Editing a minibinder against a NUDIX hydrolase

The binder covers a loop-rich surface of a NUDIX hydrolase, where proline, glycine, leucine and aromatic residues form a largely nonpolar patch bordered by charged side chains. All structures here are predicted, and every binding outcome is computed from them rather than measured.

Target sequence: MVLRRVRHSAPSGRSSKWTSSRTFSVFCGCEYTATAAPTMGPVSHYCVNCGTPLEPRIVEERELEACPRCPFILWHDPKVVTMVVVVDERGDVVVGRRGIEPGYGLWCLPGGYVNDDEDPADSAMRECREEIGVDVEITGLLGVYHIRKRDAPSMVGIGYRARLRPGEVPAAGSEMLEIATFRADRLPDLVFTSHRQAMRDWLATWEQSALETT

Starting minibinder, 73 residues: RDYLMDEDEFKEMFPILKKHYEENKDDKEEVKKLAESFLETFEDSNFFFSDDFLEDFSFFFFFFLSSSSSSSS

A model of the two together, with the target as the first chain:
């Protein structure tokens, strides 16, 4: 397989050839202090209610996009996701190897987006059913995590502690290549920063629990 | 729904991908599949990665897969 450098076929599209870092910057059409003209038009979003192009407005001391014709404001509310640290009877952590992008073939915690009609704990249990094929018992809140993003809306991750119910054997859902358990001190690197943060917090408490059971 | 990974997240994922590669280097089909999937994710996103990141990935990819493929031919 030949690794191809980035190519553009968009309106700002450039050479189809592998490019150097400077040429790559030019091909992006991104702002570069020395060379780029503003390529972002004045209209990036439209009002979902009336279709009018949004305009900048100061709202509660923040510059947001708002509709000039109706009350719509494009708030930057974060999306909410769950992340679940599921342990088995030995205290080993259940993780899934992703069968989808991003991070195909890499390990993650079960979890996903919270729907607006479900409690986050119910979302966590639903994601476990879908991804690792088992009903889990939520045993507590692990933490709440700001998942900062530069080029997209940030997210809030809700980390849960959970336990396999007796007799449950995890199995890979359609988005997982495999499910495995690991001792807490032998965990593979998890693909997402938020999952690694949640596991660090879990490990801080696991050492106390493991000493009690062994 | 699709998880949108930003450039910083992608940069943090790359050393994890490299480690997984190295741990599975005896399974050449798995290694090839991981590399192809990473490239597919890259091509399917509208996000543009820095040249430094792309150079690190391409150097690792060409070195590792070249060595494996050459020795098997």
């Amino acid at each position: 397989m030949v690794l191809r450098r980035v190519r553009h076929s968009a309106p700002s599209g450039r050479s189809s050839k592998w490019t150097s870092s400077r040429t790559f910057s030019v091909f992006c059409g991104c702002e570069y202090t020395a060379t780029a003209a503003p390529t972002m038009g004045p209209v990036s979003h439209y009002c979902v209610n009336c279709g009018t192009p949004l305009e900048p407005r100061i709202v509660e001391e923040r510059e947001l996009e708002a509709c000039p014709r109706c009350p719509f404001i494009l708030w930057h509310d974060p999306k909410v996701v769950t992340m679940v640290v599921v342990v088995d009877e030995r205290g080993d952590v259940v993780v899934g190897r992703r069968g989808i992008e991003p991070g195909y073939g890499l390990w993650c915690l079960p979890g996903g987006y919270v729907n607006d009609d479900e409690d986050p704990a119910d979302s966590a249990m639903r994601e476990c059913r879908e991804e690792i094929g088992v009903d889990v018992e939520i045993t507590g809140l692990l933490g709440v995590y700001h998942i900062r993003k530069r080029d997209a809306p940030s997210m809030v991750g809700i980390g849960y502690r959970a336990r396999l119910r007796p007799g449950e054997v995890p199995a890979a859902g359609s988005e997982m290549l495999e499910i495995a358990t690991f001792r807490a001190d032998r965990l593979p690197d998890l693909v997402f920063t938020s999952h690694r943060q949640a596991m660090r917090d879990w490990l801080a408490t696991w050492e106390q629990s493991a000493l009690e059971t062994t | 729904r699709d998880y949108l990974m930003d450039e910083d997240e992608f940069k943090e994922m790359f050393p994890i991908l490299k480690k997984h590669y190295e741990e599975n280097k005896d399974d050449k089909e798995e290694v090839k599949k991981l590399a192809e999937s990473f490239l597919e994710t890259f091509e399917d996103s509208n996000f543009f990665f820095s040249d430094d990141f792309l150079e690190d990935f391409s150097f690792f990819f060409f070195f590792f897969l070249s060595s494996s493929s050459s020795s098997s031919s």

At the start, binder Y3 and M5 rest on target P102 and F192, while binder D8, E9 and E12 pair with target R150, K149 and R196. The binder's first helix also covers target L106, and its second follows the target loop around Y104. Each candidate is made from the best design so far, called the parent, and compared with it.

1. The edits are M13Q, F48Q and L54V. Binder M13, in helix 1, lies against target L106 and V191, while binder F48 and L54 have no stable contact. The candidate is far less likely to bind, by the model, and is dropped. No reliable pose emerges. A polar amide may suit the nonpolar patch poorly, though the other edits could also disturb the binder's fold.

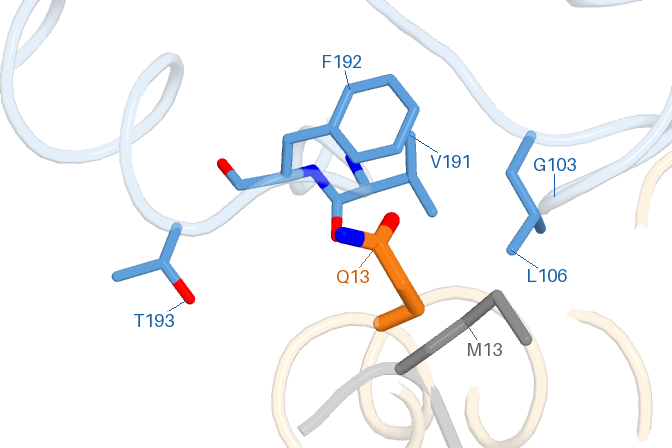
M13Q laid onto the parent's pose, with the old side chain gray, the new one orange, and target residues, including L106 and V191, blue. These views use one predicted model apiece and draw its polar contacts as dashes; a bond that most other predictions lack is treated as absent in the text.

2. D52E lengthens an acidic side chain in helix 3 that has no regular partner on the target. Predicted binding is essentially unchanged, and the parent stays. The glutamate finds no partner either, which probably explains the result. The pose shifts, and binder H20 loses its hydrogen bond to the target G105 backbone at no evident cost.

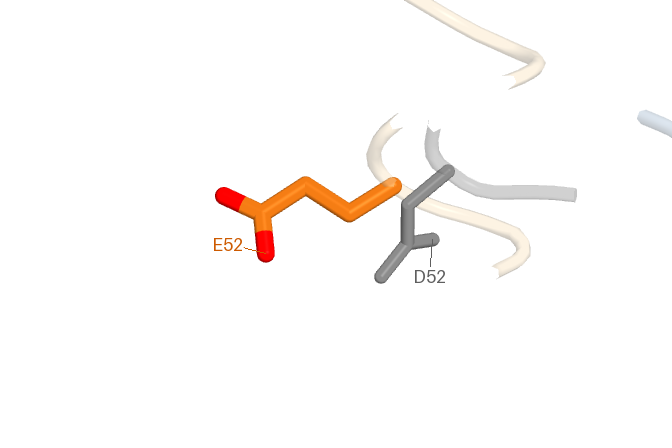
D52E, with the parent laid onto the candidate's pose and no target residue near enough to draw.

3. H20Y comes with F62S. In helix 1, binder H20 hydrogen-bonds to the target G105 backbone and leans on target L106; binder F62, in helix 3, makes no lasting contact. The model finds binding about as likely as before, so neither edit is kept. Binder Y20 still meets L106 and now hydrogen-bonds to target R97, while binder L17 leaves L106. The exchange may be roughly even.

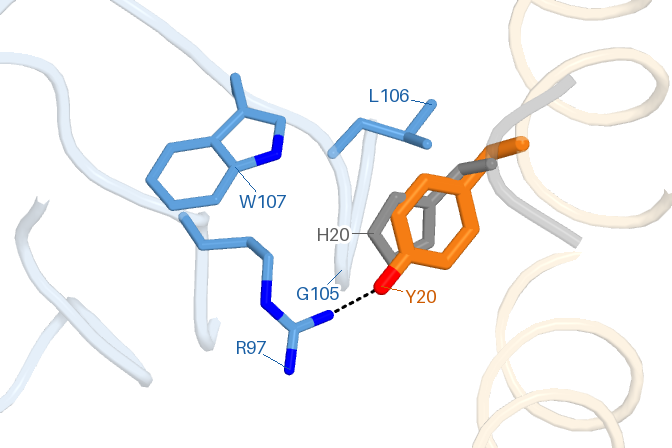
H20Y beside target R97, G105, L106 and W107.

4. This candidate combines E36M, S37I and F61L. Of the old residues, only S37 in helix 2 consistently meets the target, at Y104. The set is predicted to impair binding severely and is discarded. The binder cannot be placed with confidence. A branched isoleucine might crowd target Y104 where serine fits, but its effect cannot be separated from the others.

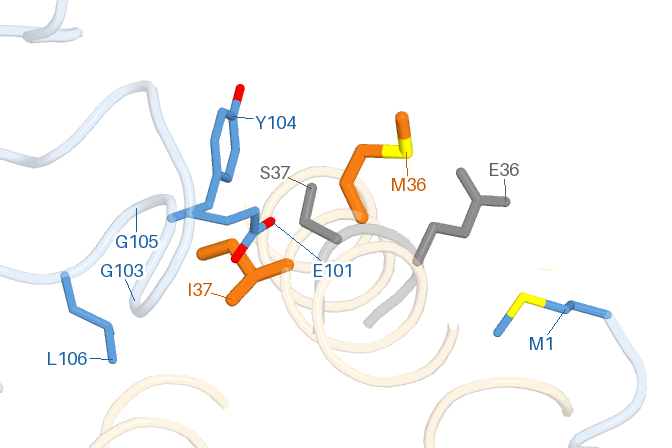
S37I and E36M laid onto the parent's pose near target E101, G103 and Y104.

5. T41K replaces a helix 2 threonine that hydrogen-bonds to target E101 and sits against both E101 and P102. Binding is predicted to hold level, and the parent stands. The lysine touches target E101 without forming a salt bridge, and binder F48 reaches target P38. Placing an opposite charge nearby is apparently not enough to help.

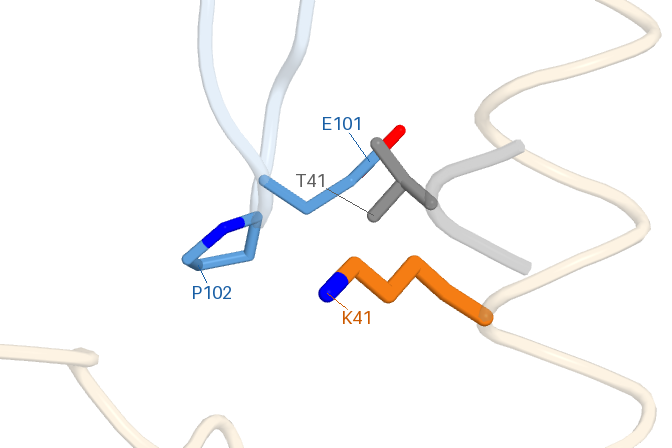
T41K beside target E101 and P102.

6. The edits are I16Y, L34P and A35F. Binder I16 contacts target L106 and D189, binder L34 covers target Y104 and G105, and binder A35 has no stable partner. By the model, binding becomes much less likely, and the edits are dropped. There is no dependable pose to inspect. Proline lacks the backbone NH that a helix needs and may break helix 2, although either new aromatic ring could also clash.

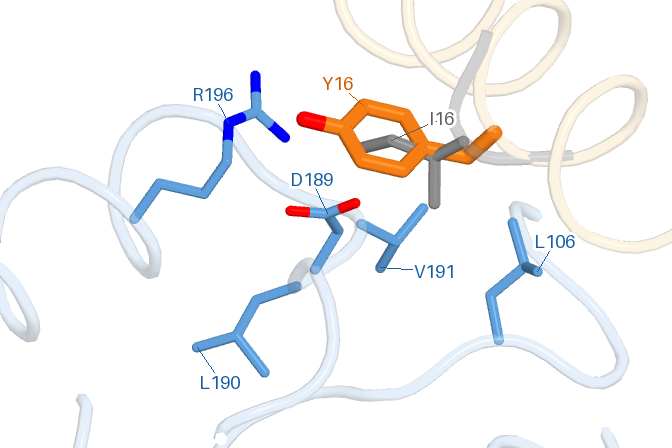
I16Y laid onto the parent's pose near target L106, D189 and V191.

7. M5L, L34M and E40K arrive together. Binder M5, in the opening loop, touches target P102 and F192. In helix 2, L34 covers target Y104 and G105, and binder E40 has no regular contact. The combination is predicted to improve binding and becomes the parent. Binder L5 keeps only target P102, binder M34 extends to target L106, and binder K40 meets target E101. Binder M13 also moves from target L106 toward P102 and G103. The flexible methionine at position 34 may follow the loop better, but no edit is isolated.

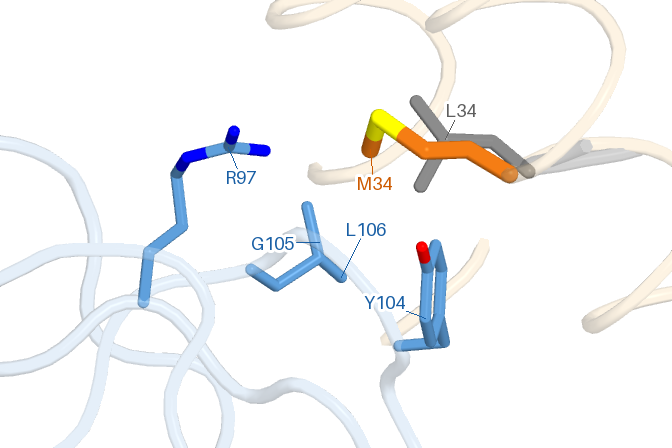
L34M near target Y104, G105 and L106, with the earlier binder laid onto the candidate's pose.

8. Next are E12K, H20Q and M34Y. Binder E12 hydrogen-bonds to target T193 and forms a salt bridge with target R196; binder H20 touches target L106, and binder M34 spans target Y104 to L106. Predicted binding is sharply impaired, so the parent is retained. No trustworthy pose results. Reversing the charge beside R196 is a plausible cause, as is forcing a bulky ring against the target loop.

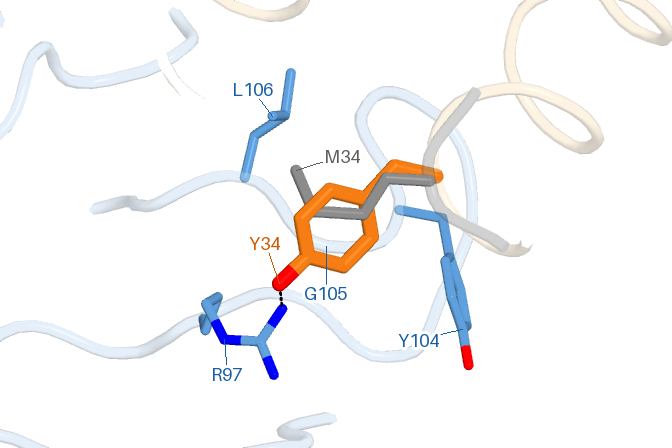
M34Y beside target R97, Y104, G105 and L106.

9. F57V shrinks a helix 3 residue that only grazes target L3. The candidate is about as likely to bind as the parent, by the model, and is not adopted. The valine has no stable contact, suggesting that the ring adds little here. Binder M13 also slips off target P102, G103 and F192 without an apparent penalty.

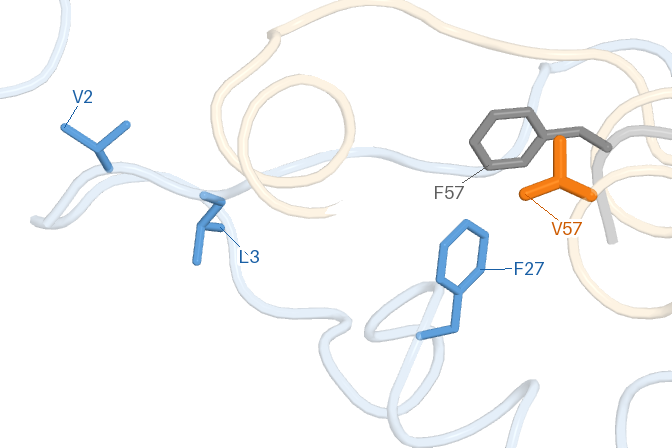
F57V near target V2, L3 and F27.

10. H20Y is now made alone, in a parent whose H20 touches target L106 but no longer bonds to target G105. The edit is predicted to improve binding and is carried forward. The tyrosine hydrogen-bonds to target R97 and lies against it, and binder E30 also settles onto that arginine. The longer reach of tyrosine probably helps. Candidate 3 may differ because it gives up an existing hydrogen bond, though it also carries F62S on another parent.

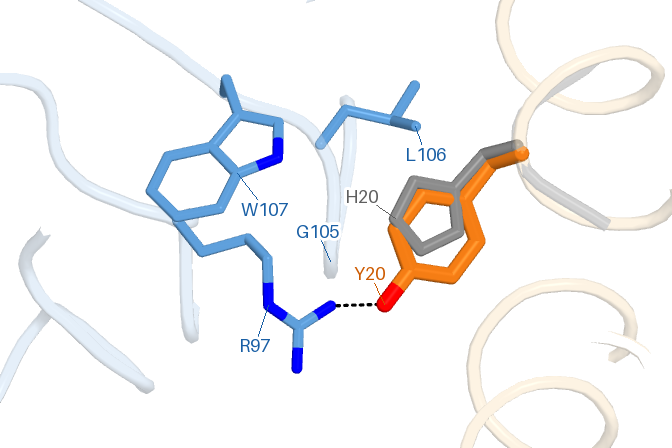
H20Y with target R97, G105, L106 and W107.

11. M34L restores the original leucine, alongside S50N and F62M. Binder M34 covers target Y104, G105 and L106, while binder S50 and F62 lack steady partners. The model makes this candidate less likely to bind, and it is set aside. The leucine retains only target G105, and binder E30 stops packing against target R97. New contacts, including binder D2 with target Y113, seem not to compensate. This supports methionine at position 34 without isolating it.

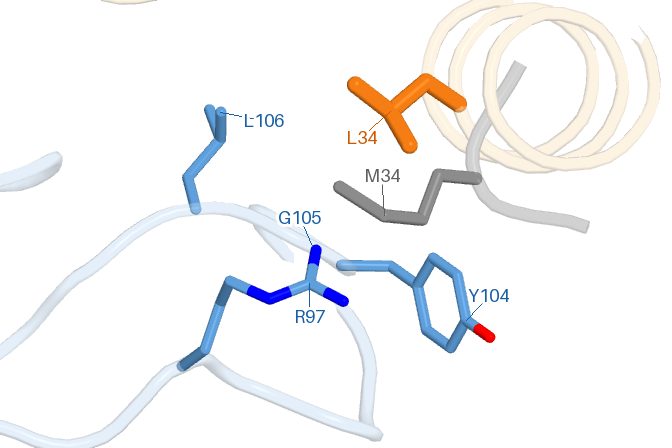
M34L beside target R97, Y104, G105 and L106.

12. L4P is paired with F62S. Binder L4, in the opening loop, makes a backbone hydrogen bond to target K149 and touches target A152; binder F62 has no regular contact. Predicted binding improves, and both edits enter the parent. The proline keeps the hydrogen bond and nestles against target K149 and M155, while the binder D2 backbone bonds to target Y113. Binder S62 merely brushes target M1. Proline may hold the loop in a suitable shape, although F62S could contribute.

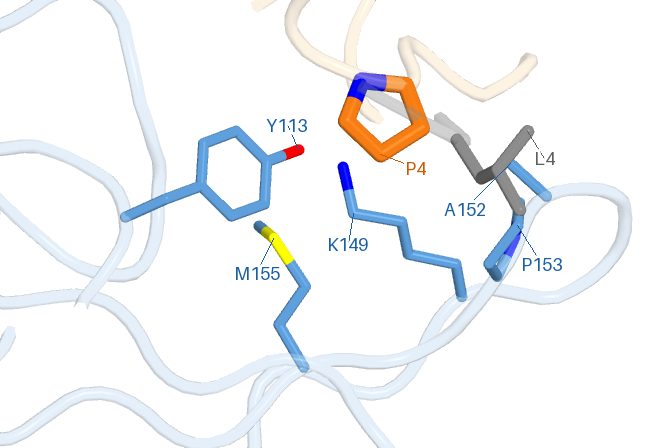
L4P among target Y113, K149, A152, P153 and M155.

13. Y21L in helix 1 joins D51E and F63S in helix 3. None of the old residues consistently touches the target. The candidate is more likely to bind, by the model, and becomes the parent. Binder E51 just reaches target H8 and K17, the other new residues stay off the interface, and binder L17 and Y20 gain contact with target L106. Helix 1 may settle differently, but the contacts do not reveal which edit matters.

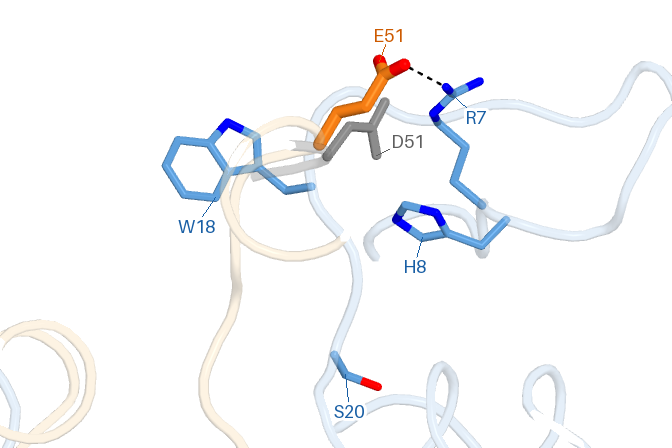
D51E near target R7, H8, W18 and S20.

14. The edits are D6H, F47L and L65I. Binder D6 rests on target K149 and hydrogen-bonds to the target R150 backbone, close to the like-charged target D151. Binder F47 pairs backbone to backbone with target S21, and binder L65 has no stable contact. The set is predicted to impair binding and is rejected. Binder H6 now touches target R148, binder L47 moves to target R150, and binder Y3 loses its bond to target K149. Lost hydrogen bonds at either edited loop could account for the decline.

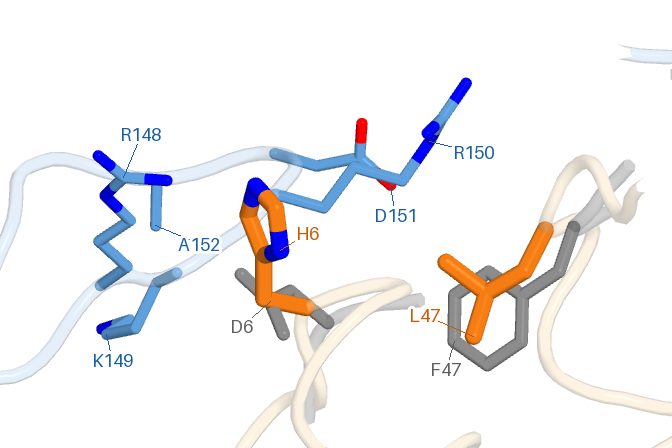
D6H and F47L near target R148, K149, R150 and D151.

15. This candidate carries S50Q, E55K and S69Q. Binder S50, in the strand, skims target K17 and W18, while E55 in helix 3 and S69 in the binder's tail have no regular partners. The model sees no appreciable change in binding, and the parent remains. Binder Q50 grazes target A34 and the other new residues stay unengaged, so these positions probably contribute little.

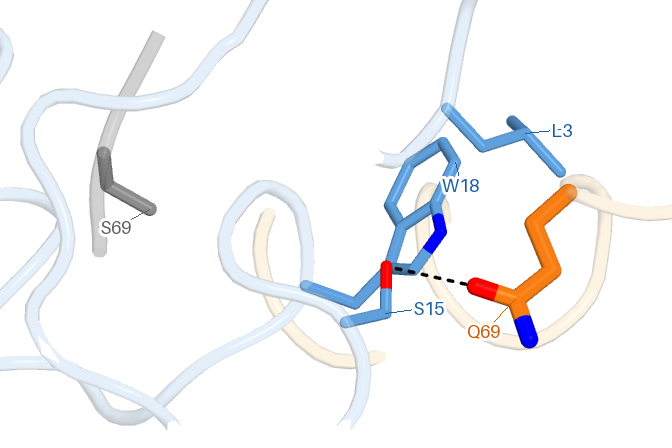
S69Q near target L3, S15 and W18, with the parent laid onto the candidate's pose.

The best design is candidate 13, which is far more likely to bind than the starting design, by the model, and has a confidently predicted interface. It carries L4P, M5L, H20Y, Y21L, L34M, E40K, D51E, F62S and F63S.

Final sequence: RDYPLDEDEFKEMFPILKKYLEENKDDKEEVKKMAESFLKTFEDSNFFFSEDFLEDFSFFFSSFLSSSSSSSS

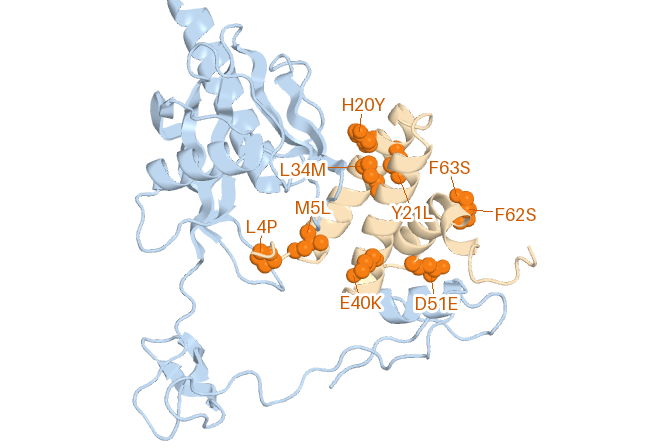
The final complex, with the target pale blue, the binder pale orange and side chains that differ from the start as orange spheres.

The predictions favor a binder that covers the target's nonpolar loops and meets their basic rim with acids. In the opening loop, that means aromatic Y3 against target P102, M155 and F192, proline at position 4, and D6 bonding to the target R150 backbone. Acidic binder residues 7, 8, 9, 12 and 30 pair with target R150, K149, R196 and R97. Hydrophobic binder M13, I16, L17 and M34 cover target G103 to L106. Tyrosine at binder position 20, reaching target R97, is the only gain traced to a single edit, and it appears to depend on its surroundings.

The final model also places binder F42, L54 and F57 against target F24, and pairs the backbones of binder F47 and F49 with target S21 and T19, although no single edit explains this additional patch.

The predictions disfavor combinations that put a polar residue at binder position 13, a positive charge at 12, proline or tyrosine at 34, or a bulkier residue at 16 or 37, as well as those that lose the hydrogen bonds at 6 and 47. Each of these cautions comes from edits made together, so the individual causes remain inferences.